The target is a DUF3277 family protein from Colwelliaceae. Its binding site is a mostly helical surface, where acidic side chains sit among alanines and other nonpolar residues, next to a strand at the N-terminus. The binder is a nanobody (VHH).

Target sequence: MKITTSFGLINIISANIAEIIVNEDVEITLEIVDEYDAVMAQTFPGNYAILVNKINNYRYAFEALLTIASAENQKATAIISYGIESEQQTTDLKTVRRIDNLNMKEFSGLNLGRASAIKWLNEQLTIINSSETVT

Starting nanobody sequence: EVQLVESGGGVVQPGGSLRLSCAASGFTSGVSINYWYRQAAGIERELIARIRWDDIIYYVDSVKGRFTISRDNSENTMYLQMNSLRAEDTGLYYCAKLEISPSLTLKDIWGQGTLVTVSS

Predicted starting complex, target first:
């Protein structure tokens, strides 16, 4: 199932995984983060994970950079990168958010990274769901 | 059909207070975000405060500590308490709502605006 948003496309891959494609030249604002989080909250009642497929060039406004990937139920983020600019953007995000310990891993779009990313996301959800049943 | 109606605007002296209300008619099931925007003459509309379904709140720096957003879910109403008002707060104040239906349809809903004038 594919959801069209103001900033791009959310492609529902499974019951708890979505692929995110941001349109070319978009600036991710606080409003866009809020729209994204609202769609995800409506879509997934429990824990979920995302695949950010960086096919297009886009950027973050500062408030959005501080807020992205903060939703309680978003448990893992895989990033598919196709070049140095997208890799640098991921590095910058991790640097600004270092204290948040984001569960985020980057994969190359040039070497079957999408399949590896989906496998990794499923493993992360399995680990996290198992730990939440242990009190 | 959901409609938003603002009220509480008026003329006030610097340092004064106003409380804006945004009443929503109609009820929807789903996830929503409630916003306050303002627009001064000749300037683009500015987001000044918002409250999400999960109670996470944002204020623009120019109003932090002076404005308070809140809502009363039982009355389907959002509020903006504006204290220590300044001349630069003069403008048309809009409430807005983003709704995400269970069918994942996005809907932007805007009020008509209420005028706030801060003058001596």
């Amino acid at each position: 199932m594919k959801i069209t948003t103001s900033f791009g496309l959310i492609n529902i891959i499974s019951a708890n995984i979505a692929e995110i494609i941001v349109n070319e030249d978009v600036e991710i604002t606080l409003e866009i983060v809020d729209e994204y989080d609202a769609v995800m909250a409506q879509t997934f009642p429990g824990n979920y994970a995302i695949l950010v497929n960086k096919i297009n060039n886009y950027r973050y406004a500062f408030e959005a950079l501080l807020t992205i990937a903060s939703a309680e139920n978003q448990k893992a983020t895989a990033i598919i990168s196709y070049g140095i600019e997208s890799e640098q953007q991921t590095t910058d995000l991790k640097t600004v958010r270092r204290i948040d310990n984001l569960n985020m891993k980057e994969f190359s779009g040039l070497n079957l990274g999408r399949a590896s990313a989906i496998k990794w996301l499923n493993e992360q959800l399995t680990i996290i769901n198992s730990s939440e049943t242990v009190t | 059909e959901v409609q938003l109606v603002e009220s509480g605007g008026g003329v006030v002296q610097p340092g004064g207070s106003l409380r804006l209300s945004c009443a929503a008619s109609g009820f929807t099931s789903g996830v929503s975000i409630n916003y306050w925007y303002r627009q001064a003459a000749g300037i683009e509309r500015e987001l000044i405060a918002r409250i999400r379904w999960d109670d996470i709140i944002y204020y623009v720096d120019s109003v932090k500590g002076r404005f308070t957003i809140s809502r009363d879910n039982s009355e389907n109403t959002m509020y903006l308490q504006m204290n220590s008002l300044r001349a630069e707060d003069t403008g048309l104040y809009y409430c807005a709502k983003l709704e995400i239906s269970p069918s994942l349809t996005l809907k932007d809903i805007w009020g008509q605006g209420t005028l706030v004038t801060v003058s001596s």

All structures here are computed, and the words better and worse reflect predictions about the interface, not measured affinities. Residues are numbered sequentially along each chain, without an antibody numbering scheme.

In the starting model, binder R50 and R52 in CDR2 pair with aspartates on the target helix, while V31, I33 and W53 cover the target's stretch from D34 to Q42. CDR3 contributes L98, I100, L104 and L106. Each design adds one mutation to the current lead, meaning the best variant so far, which is initially the starting nanobody.

Design 1, with R50F in CDR2, is predicted to bind worse than the current lead. Binder R50 forms a salt bridge with target D34, which a neutral phenyl ring cannot reproduce, and the variant cannot be placed reliably on the target.

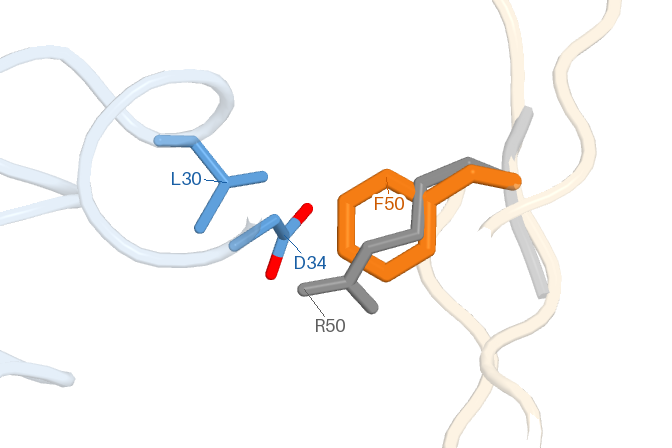
R50F laid onto the earlier design's pose, with the old side chain in gray, the new one in orange and target L30 and D34 in blue. Each close-up shows one of several predicted models, with close polar atoms joined by dashes; a bond that most other predictions lack is treated as absent in the text.

Design 2 carries R50H, and it too is predicted to bind worse. Histidine is polar, but it is shorter than arginine and mostly uncharged at neutral pH, so it probably makes a poor partner for target D34. Its binding mode is uncertain.

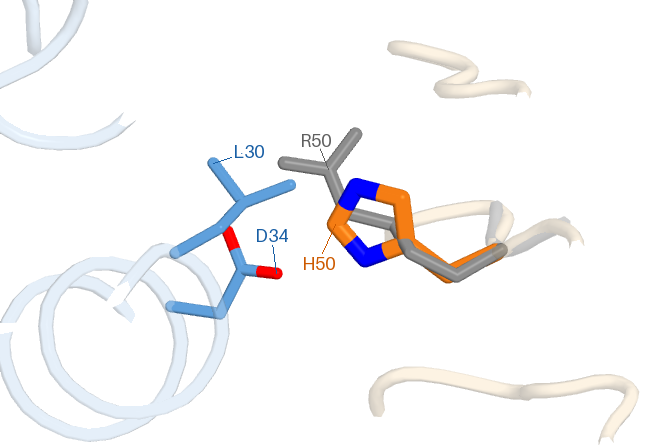
R50H overlaid on the earlier design's pose, with target L30 and D34.

In design 3, the CDR3 mutation T105N makes predicted binding worse. Binder T105 has no consistent contact with the target, yet the variant lacks a well-defined docking arrangement. The contacts do not explain this, although an effect on loop shape is possible.

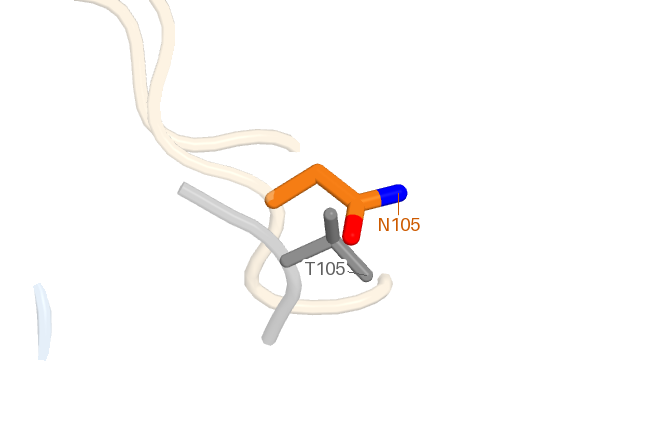
T105N, with no target residue near enough to be drawn.

Design 4 introduces I100M in CDR3 and is predicted to bind worse. Binder I100 rests against target A38, V39 and Q42. The longer, more flexible methionine may fit this patch poorly, but the model is too uncertain to assign its contacts.

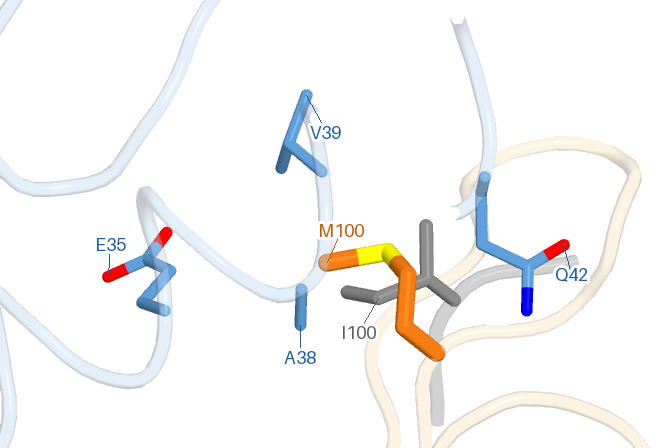
I100M beside target E35, A38, V39 and Q42.

With V31T in CDR1, design 5 is expected to bind worse. Binder V31 lies against target A38, A41 and Q42, and its backbone hydrogen-bonds to Q42. Threonine has a similar shape but replaces a methyl group with a hydroxyl, which plausibly suits the alanines less well. No dependable complex emerges.

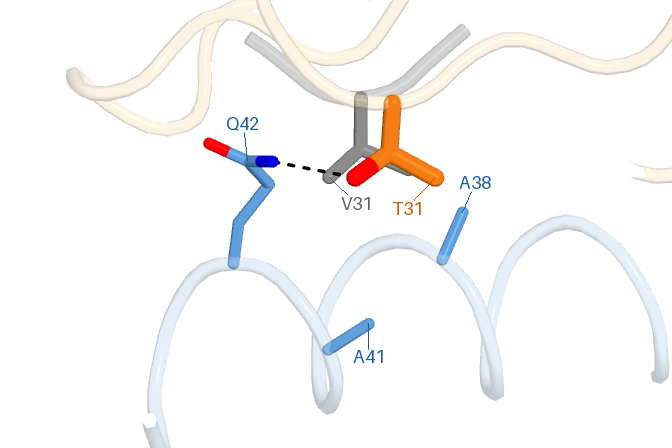
V31T with target A38, A41 and Q42.

Design 6 makes the mutation R50Y, and the prediction is worse binding. Tyrosine can donate a hydrogen bond but offers target D34 no positive charge, and the binder's placement is unresolved. Together with phenylalanine and histidine, it suggests that this position depends on arginine's charge and reach.

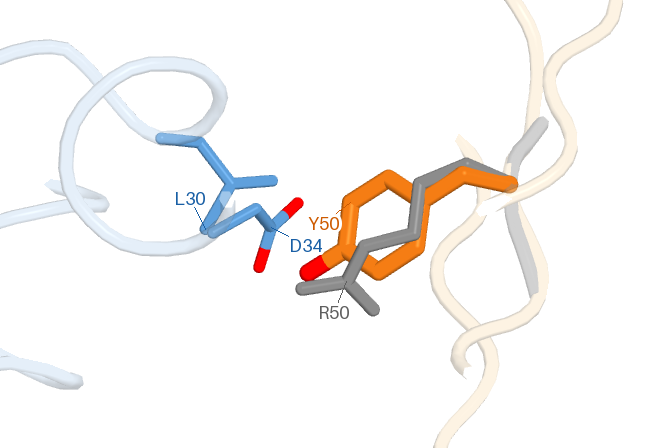
R50Y superimposed on the earlier design's pose, near target L30 and D34.

Design 7, carrying R52N in CDR2, is predicted to bind worse, so the starting nanobody remains the current lead. Binder R52 lies against target D34 and D37 and forms salt bridges with both. A short, neutral amide cannot supply these ion pairs, which may be why the variant has no clear orientation on the target.

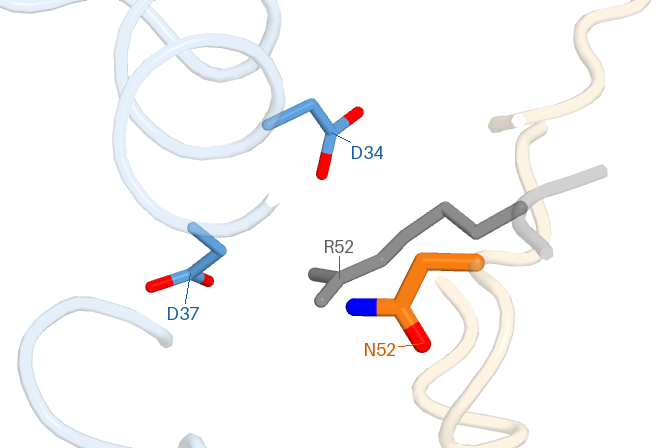
R52N with target D34 and D37.

Design 8 introduces I100V and is predicted to bind far better, becoming the current lead. Valine touches the same target residues as isoleucine, A38, V39 and Q42, while binder R52 loses its packing against D34 but keeps the salt bridge. The contacts alone do not explain so large a gain. Given the methionine result, a reasonable inference is that a compact side chain lets CDR3 sit more comfortably on the helix.

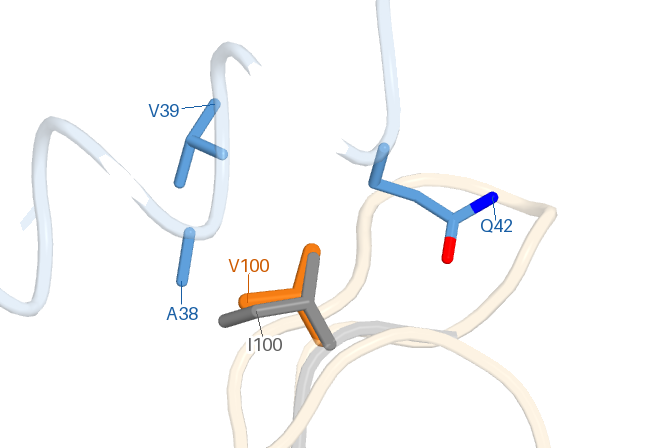
I100V alongside target A38, V39 and Q42.

Adding L106V in CDR3 gives design 9, which is predicted to bind better still. Leucine contacts target E35 and V39, whereas valine keeps only E35. Elsewhere, binder Y35 gains contact with target E31 and a hydrogen bond to D34, so the smaller residue may allow the binder to settle differently. The current lead now carries I100V and L106V.

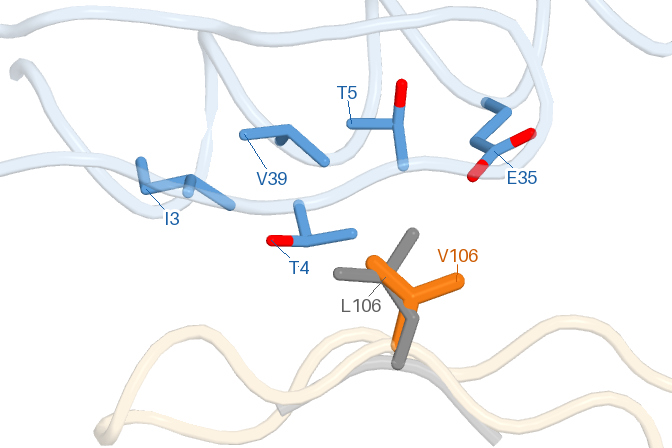
L106V with target I3, T4, T5, E35 and V39.

For design 10, with Y58I in CDR2, predicted binding is far worse. Either residue contacts target L30, but binder Y35 loses its contact with E31 and its hydrogen bond to D34, and framework residue L47 also parts from target E31. The broad tyrosine ring may help hold this side of the nanobody in position.

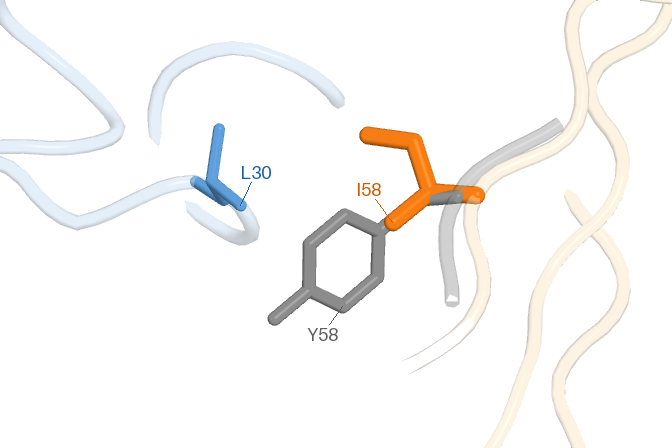
Y58I next to target L30.

Design 11 carries V106N and is predicted to bind far worse. Binder V106 sits against target E35, while the asparagine variant yields no trustworthy model of the complex. Although glutamate is charged at its tip, its stem is nonpolar and may suit valine better than an amide that is costly to remove from water.

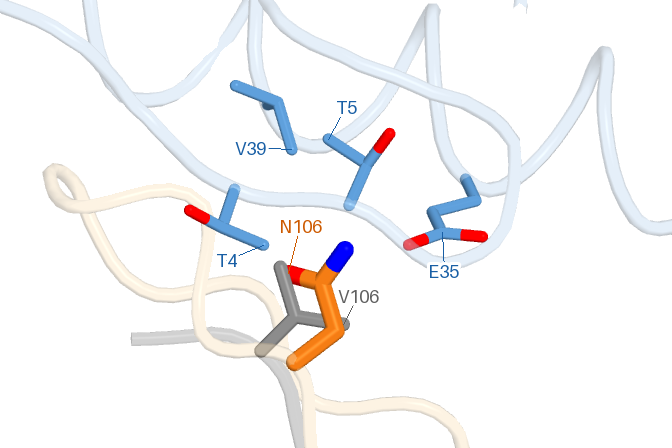
V106N laid onto the earlier design's pose, with target T4, T5, E35 and V39.

The CDR3 mutation P102S in design 12 leaves predicted binding about the same and is not carried forward. Proline and serine each only graze target Q42, suggesting that neither the rigid ring nor the hydroxyl matters much at this edge of the interface.

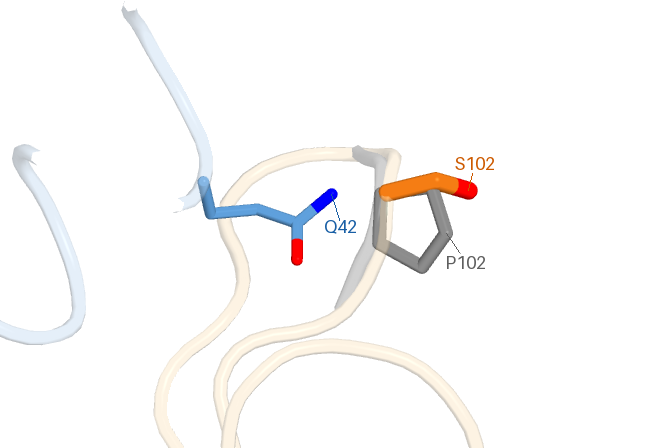
P102S near target Q42.

Design 13 adds I33V in CDR1 and is predicted to bind better. Both side chains contact target D34, and binder L47 loses its contact with target E31, so no new interaction accounts for the gain. Removing a methyl group may ease crowding against the helix. I33V joins I100V and L106V in the current lead.

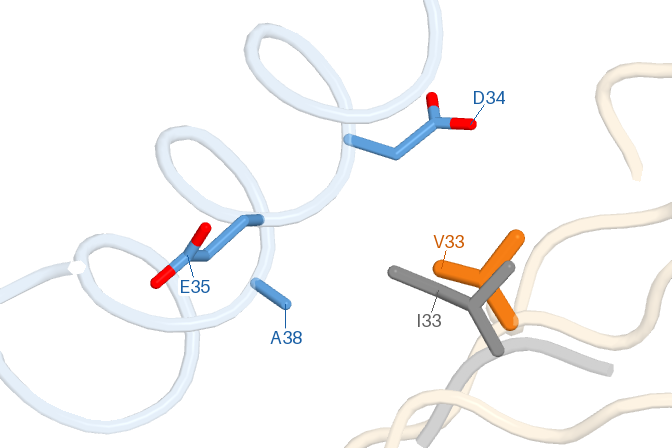
I33V with target D34, E35 and A38.

Design 14, with Y35F in CDR1, is expected to bind far worse. Binder Y35 presses against target E31 and D34 and hydrogen-bonds to D34, whereas phenylalanine only brushes them. Binder R50 also loses a contact with target L30. Because the mutation removes only the hydroxyl, that group's hydrogen bond probably anchors the ring.

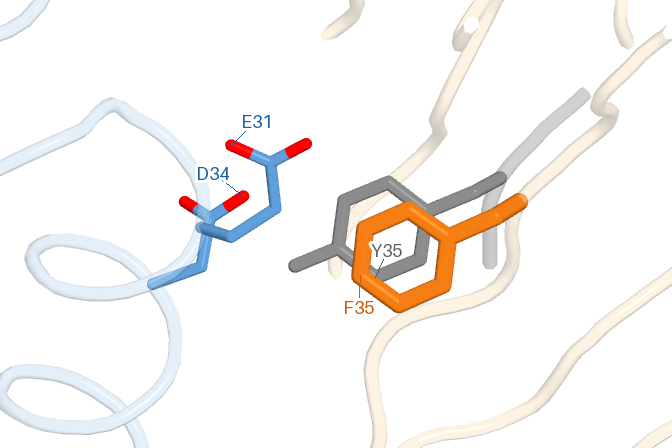
Y35F beside target E31 and D34.

In design 15, V106F leads to worse predicted binding. Phenylalanine keeps valine's contact with target E35, but binder L104 no longer reaches target M1. The bulky ring may displace CDR3, consistent with valine also being favored over leucine here.

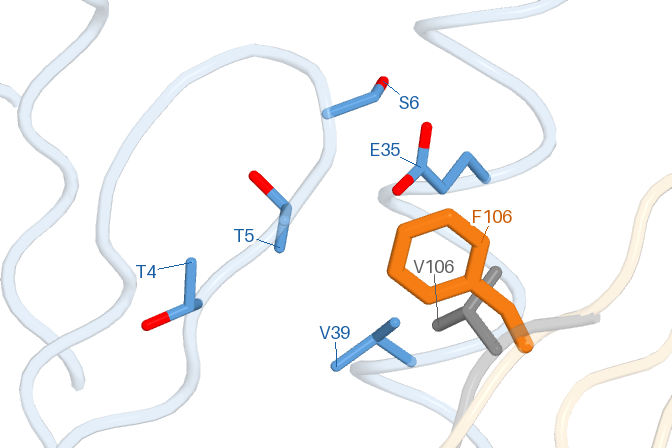
V106F with target T4, T5, S6, E35 and V39.

The best variant overall is design 13, which combines I33V, I100V and L106V. It is predicted to bind far better than the starting nanobody, and its interface is modelled with confidence.

Final nanobody sequence: EVQLVESGGGVVQPGGSLRLSCAASGFTSGVSVNYWYRQAAGIERELIARIRWDDIIYYVDSVKGRFTISRDNSENTMYLQMNSLRAEDTGLYYCAKLEVSPSLTVKDIWGQGTLVTVSS

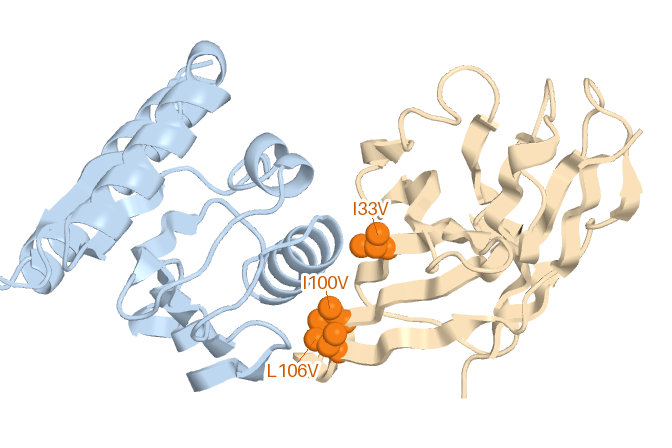
The whole final complex, with the target in pale blue, the binder in pale orange and the side chains changed by I33V, I100V and L106V as orange spheres.

The predictions favor a binder that meets the acidic part of the helix with positive charges and hydrogen-bond donors. Target D34 is central, forming salt bridges with binder R50 and R52 and a hydrogen bond with Y35, while R52 also pairs with target D37. Nearby, binder Y58 contacts target L30 and E63 and is strongly preferred to isoleucine. Binder Y37 hydrogen-bonds to target E31, and W53, L98 and L104 extend the binder's packing surface, though these positions are not varied.

Along the helix, the predictions favor small, nonpolar side chains, with valine the best residue tried at binder positions 31, 33, 100 and 106. They argue against extra bulk at 33, 100 or 106, polar replacements at 31 or 106, asparagine at 105, and the loss of either interface arginine or the Y35 hydroxyl.